# A nanobody against ketohydroxyglutarate aldolase

A tyrosine stands out at this site on ketohydroxyglutarate aldolase, where it shares a strand with an isoleucine and several charged residues, near a short helix. The structures and binding outcomes here are all computed, and none comes from an assay.

Target sequence: MISDRIERSPGEKIRVIISIREGVALDDVRDELTRMGLGIENMIPGPIQVITGSVSVKDISRLADVRDVEKIEYDGMVYAL

Starting nanobody: QVQLVESGGGLVQAGGSLRLSCAVSGRTSSINAVGWFRQAPGKEREFVAGIILDILFTYVADSAKGRFTISRDNAKNSVYLQMDSLKPEDTALYYCAANADTDILGPLREEDYDYWGQGTQVTVSS

Numbering is sequential along each chain, not by an antibody scheme. Edited residues belong to the nanobody, and the target's residues are marked as such. Each candidate is built from, and compared with, the parent, meaning the best design so far.

At the start, CDR3 runs along the target strand from Lys71 to Tyr74. CDR2 meets the target's N-terminal stretch and its helix at Ser61 and Ala64.

## Leucine in place of Ala100

With leucine at this CDR3 position, the candidate is predicted to bind worse. Ala100 has no lasting contact with the target, and the edited nanobody cannot be placed reliably. The contacts offer no explanation, though a larger side chain may disturb the loop. Alanine stays.

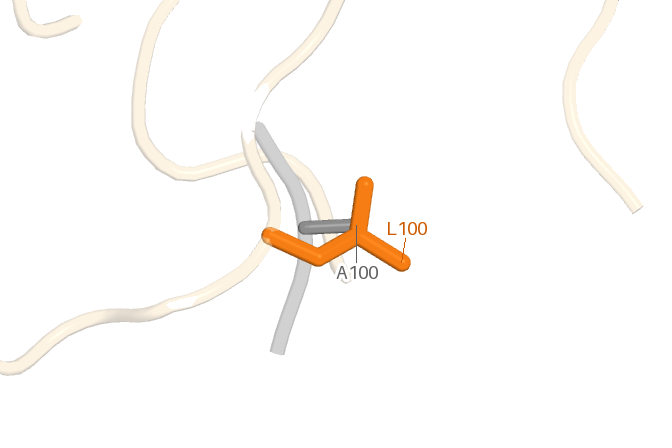
Leucine in place of Ala100, overlaid on the parent's pose, with the old side chain gray, the new one orange and no target residue (blue in these close-ups) near enough to draw. These views use one predicted model apiece and draw its polar contacts as dashes; a bond that most other predictions lack is treated as absent in the text.

## Tryptophan in place of both Ile55 and Leu105

The double tryptophan candidate is predicted to bind far worse and is dropped. In the parent, Ile55 of CDR2 touches target Arg8. Leu105 of CDR3 nestles among target Ile60, Ile72, Glu73 and Tyr74, and its backbone hydrogen-bonds to that of Ile72. The candidate has no dependable binding geometry. Tryptophan may overfill the space around 105, but the edits cannot be judged separately.

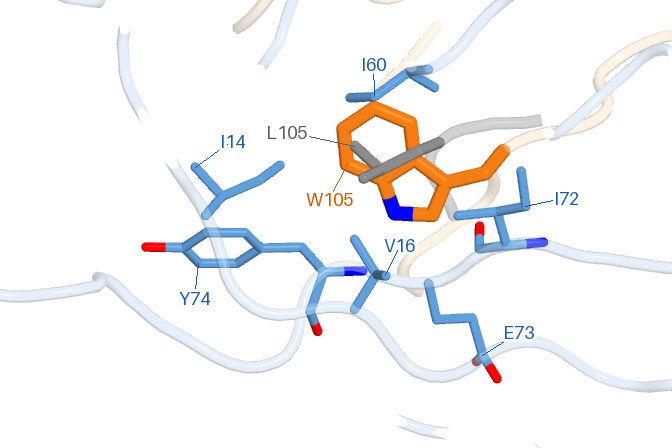
Tryptophan in place of Leu105, overlaid on the parent's pose beside target Ile14, Val16, Ile60, Ile72, Glu73 and Tyr74.

## Phenylalanine in place of Gly106

Phenylalanine here in CDR3 makes predicted binding far worse. Gly106 forms a backbone hydrogen bond with target Ile72, whereas the candidate finds no convincing fit. Such close pairing of backbones probably leaves little room for a side chain, and the parent is kept.

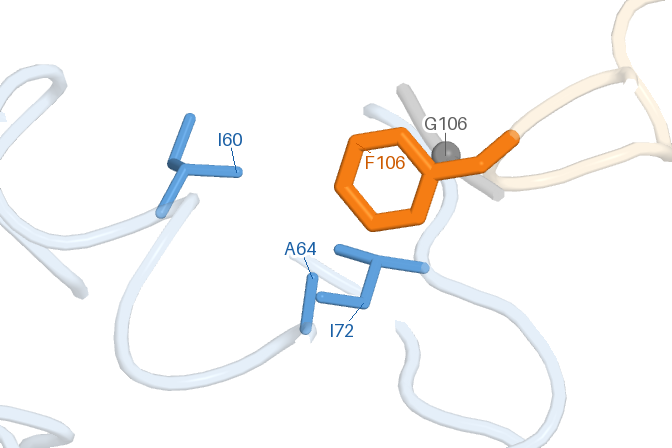
Phenylalanine in place of Gly106, overlaid on the parent's pose near target Ile60, Ala64 and Ile72.

## Proline in place of Gly106

The proline candidate is predicted to bind far worse too, and its placement is uncertain. Proline lacks an amide hydrogen and restricts the backbone, either of which could upset the pairing with target Ile72. Glycine remains.

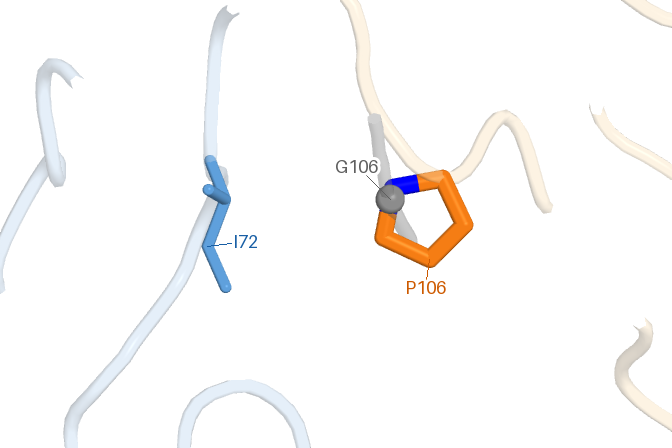
Proline in place of Gly106, overlaid on the parent's pose next to target Ile72.

## Tyrosine in place of Pro107

Putting tyrosine at 107 gives far worse predicted binding, so the edit is discarded. Pro107 only grazes target Glu70 and Lys71, yet without it no reliable complex emerges. Its ring may matter mainly for shaping CDR3.

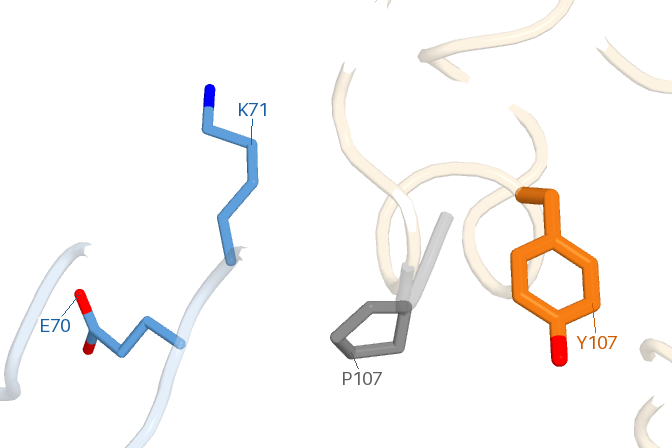
Tyrosine in place of Pro107, overlaid on the parent's pose by target Glu70 and Lys71.

## Tyrosine in place of Asp103, leucine in place of Ile104

Together these CDR3 edits are predicted to bind worse, and the parent stands. Position 103 keeps its backbone hydrogen bond to target Tyr74, and 104 still rests against target Lys71. The nanobody even gains contacts: Phe57 with target Ile60, Tyr59 with target Ser61, and a hydrogen bond from Arg109 to the backbone of target Glu70. Nothing here accounts for the decline.

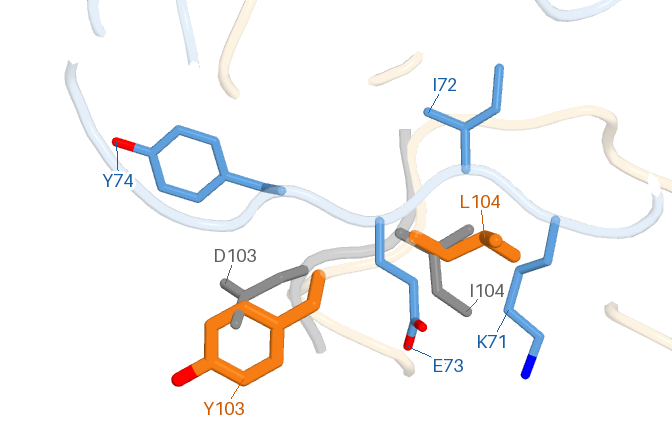
Tyrosine in place of Asp103 and leucine in place of Ile104, with target Lys71, Ile72, Glu73 and Tyr74.

## Valine in place of Ile31, phenylalanine in place of Ile55

This candidate is predicted to bind better and becomes the parent. Val31 in CDR1 brushes target Ile2 and Arg5, where isoleucine had no steady partner. Phe55 keeps the contact with target Arg8 and also reaches target Ile14, Val57 and Tyr74, a hydrophobic patch suited to an aromatic ring. Elsewhere, Thr28 meets target Ile2 and Phe57 meets target Ile60. The ring is a plausible contributor, but neither edit is tested alone.

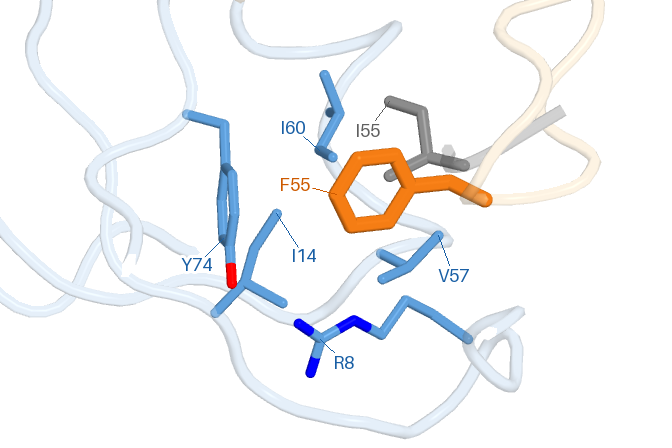
Phenylalanine in place of Ile55, among target Arg8, Ile14, Val57, Ile60 and Tyr74.

## Threonine in place of Val31, lysine in place of Gly106

Predicted binding is far worse with this pair, which is not kept. No trustworthy arrangement replaces the light touch of Val31 on target Ile2 and Arg5 or the bond from Gly106 to target Ile72. The result fits the other edits at 106, although threonine may share the blame.

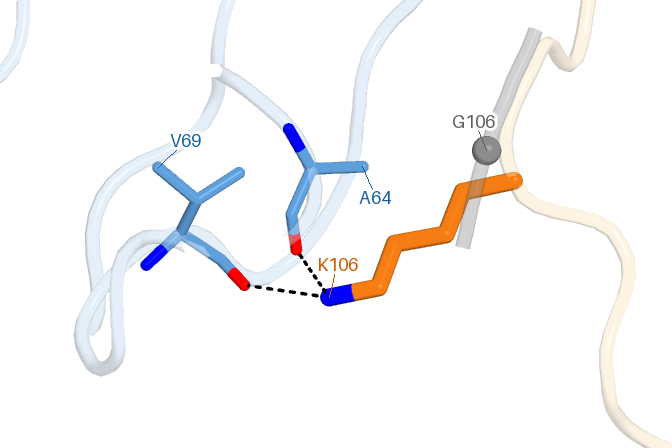
Lysine in place of Gly106, with target Ala64 and Val69.

## Leucine in place of Phe57

With leucine at this CDR2 position, the nanobody is predicted to bind better, and the edit carries forward. Both side chains lie against target Ile60, so the gain involves no new partner. A smaller, still hydrophobic residue may fit the helix more comfortably.

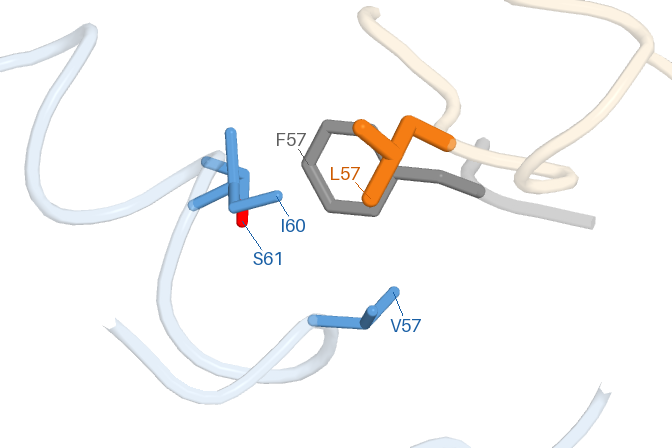
Leucine in place of Phe57, beside target Val57, Ile60 and Ser61.

## Tyrosine in place of Asp103

On its own, this edit leaves predicted binding about the same, and aspartate stays. In the current parent, Asp103 forms a salt bridge with target Arg5. Tyrosine trades that for contact with target Met77 while preserving the backbone bond to target Tyr74. The loss and gain may roughly cancel.

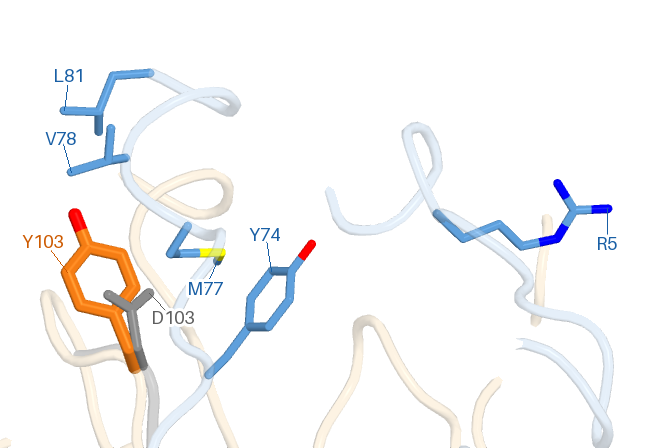
Tyrosine in place of Asp103, with target Arg5, Tyr74, Met77, Val78 and Leu81.

## Glycine in place of Leu57, tyrosine in place of Asp103

The combination is predicted to bind far worse and is set aside. Gly57 loses hold of target Ile60, and the nanobody shifts on the target. Tyr103 gives up the salt bridge to target Arg5 but leans on target Tyr74 and keeps the backbone bond. Since tyrosine alone changes little in this parent, the missing leucine side chain is the likelier cause.

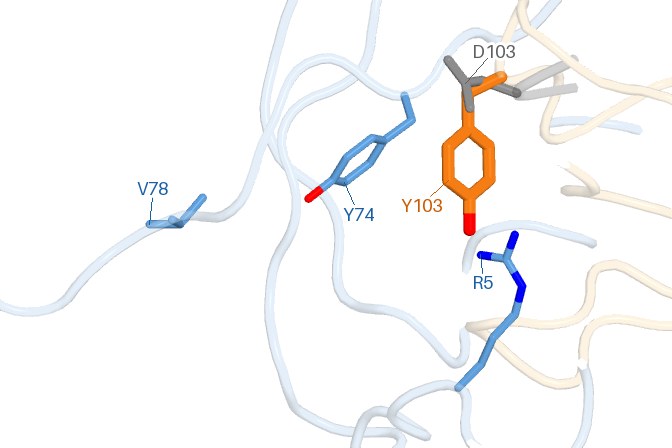
Tyrosine in place of Asp103, near target Arg5, Tyr74 and Val78.

## Leucine in place of Ile104

Leucine alone at 104 is predicted to bind better, giving a new parent. It lies against target Lys71 as isoleucine does, while neighbouring Pro107 exchanges target Glu70 for Ala64. Moving the side-chain branch away from the backbone may let CDR3 settle differently. The earlier pairing with Tyr103 fares worse in a different parent, so the benefit seems to depend on context.

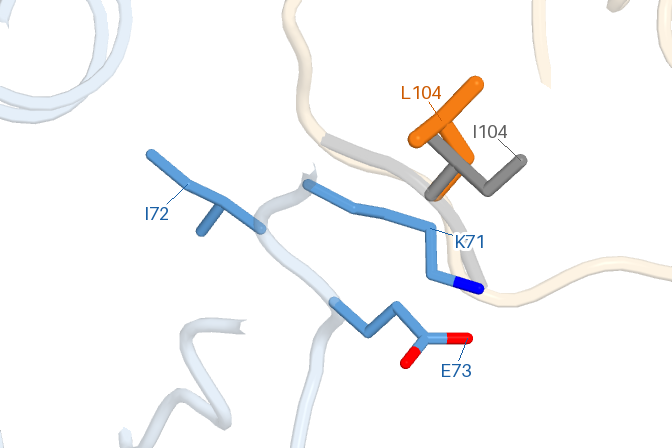
Leucine in place of Ile104, alongside target Lys71, Ile72 and Glu73.

## Isoleucine in place of Leu56

Predicted binding is essentially unchanged by this CDR2 edit, which is not adopted. Leu56 has no persistent contact in the parent, while isoleucine reaches target Glu7. Asp54 also picks up target Arg5, and Asn74 picks up target Ser3. These contacts with the N-terminal stretch apparently add little.

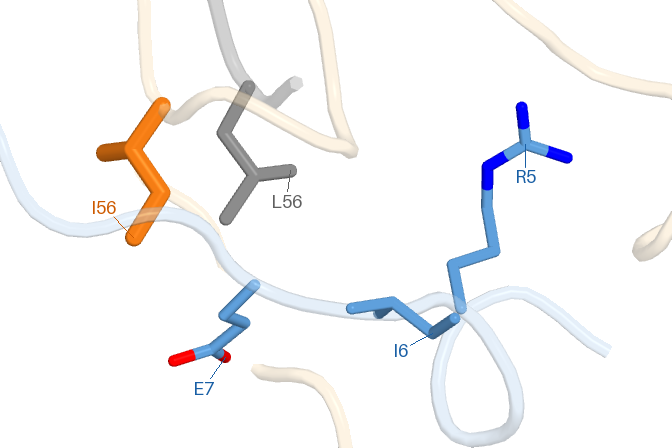
Isoleucine in place of Leu56, by target Arg5, Ile6 and Glu7.

## Glycine in place of Pro107

The glycine candidate is predicted to bind far worse, so proline stays. Pro107 sits against target Ala64, and its replacement leaves the complex poorly defined. With both large and tiny substitutes faring badly, proline's rigidity probably matters more than size.

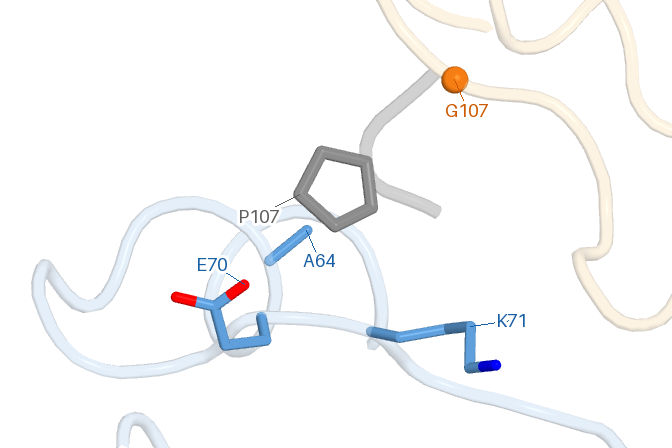
Glycine in place of Pro107, overlaid on the parent's pose near target Ala64, Glu70 and Lys71.

## Tryptophan in place of Leu56

With tryptophan at 56, the candidate is predicted to bind about as well as the parent, which is retained. The ring touches target Glu7, which leucine does not. This position seems peripheral enough to accept bulk without profiting from it.

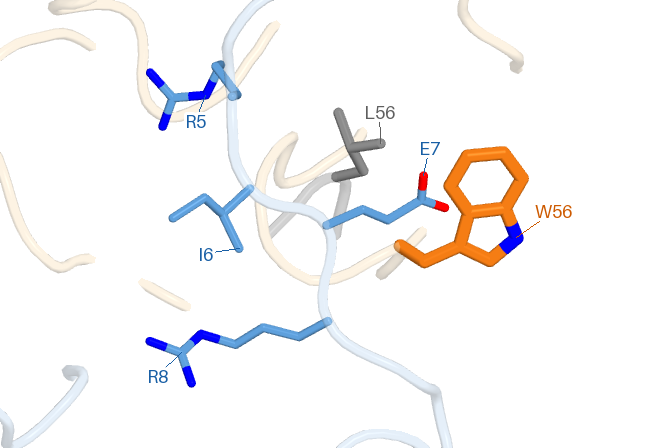
Tryptophan in place of Leu56, next to target Arg5, Ile6, Glu7 and Arg8.

## Valine in place of Phe55, histidine in place of Tyr59

These CDR2 edits make predicted binding worse and are left behind. Val55 keeps target Val57 and touches target Arg8, but loses target Ile14 and Tyr74. His59 holds target Ser61 but loses target Ala64. Nanobody Val24, Asp54 and Leu56 gain contacts with target Ile2, Arg5 and Glu7, respectively. These apparently cannot offset the lost hydrophobic packing, though each edit's share is unknown.

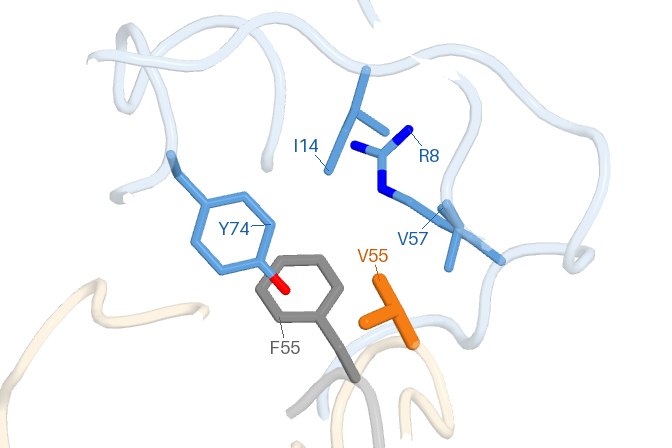
Valine in place of Phe55, with target Arg8, Ile14, Val57 and Tyr74.

## Asparagine in place of Leu57, serine in place of Pro107

With both polar substitutes, the nanobody is predicted to bind far worse, and the parent holds. Leu57 normally covers target Ile60 and Pro107 touches target Ala64, but the candidate has no credible placement. Either a polar group against isoleucine or a looser CDR3 could be responsible.

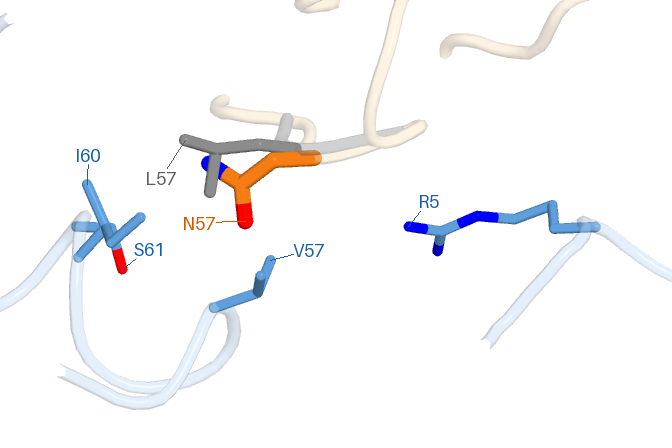
Asparagine in place of Leu57, overlaid on the parent's pose near target Arg5, Val57, Ile60 and Ser61.

## The resulting design

The best design carries valine in place of Ile31, phenylalanine in place of Ile55, leucine in place of Phe57 and leucine in place of Ile104. It is predicted to bind far better than the starting nanobody, with a confidently modelled interface.

Final sequence: QVQLVESGGGLVQAGGSLRLSCAVSGRTSSVNAVGWFRQAPGKEREFVAGIILDFLLTYVADSAKGRFTISRDNAKNSVYLQMDSLKPEDTALYYCAANADTDLLGPLREEDYDYWGQGTQVTVSS

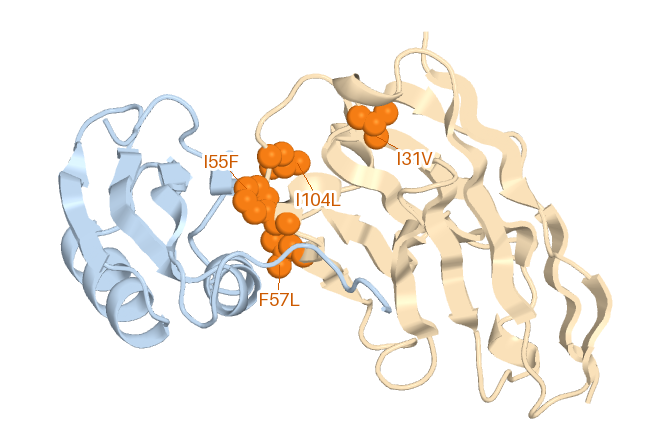
The whole final complex, with the target pale blue, the nanobody pale orange and the side chains that differ from the start as orange spheres.

## What this target wants

The predictions favor a CDR3 that pairs with the target strand through its backbone: position 103 with target Tyr74, and Leu105 and Gly106 with target Ile72. Leu105 also fills the space by target Ile60 and Tyr74, while Arg109 bonds to the backbone of target Glu70. Glycine is favored at 106, proline at 107 and leucine at 104. Position 103 can take aspartate or tyrosine, depending on context.

In CDR2, the predictions favor hydrophobic cover: phenylalanine at 55 for target Ile14, Val57 and Tyr74, leucine at 57 for target Ile60, and tyrosine at 59 for target Ser61 and Ala64. The evidence for 55 and 59 comes only from paired edits. Position 56 tolerates the hydrophobic residues tried.

The predictions weigh against replacing Gly106 or Pro107, enlarging Ala100 to leucine, or removing the side chain at 57. Tryptophans at 55 and 105 together are also disfavored, and extra contacts with the target's N-terminal stretch do not by themselves signal better predicted binding.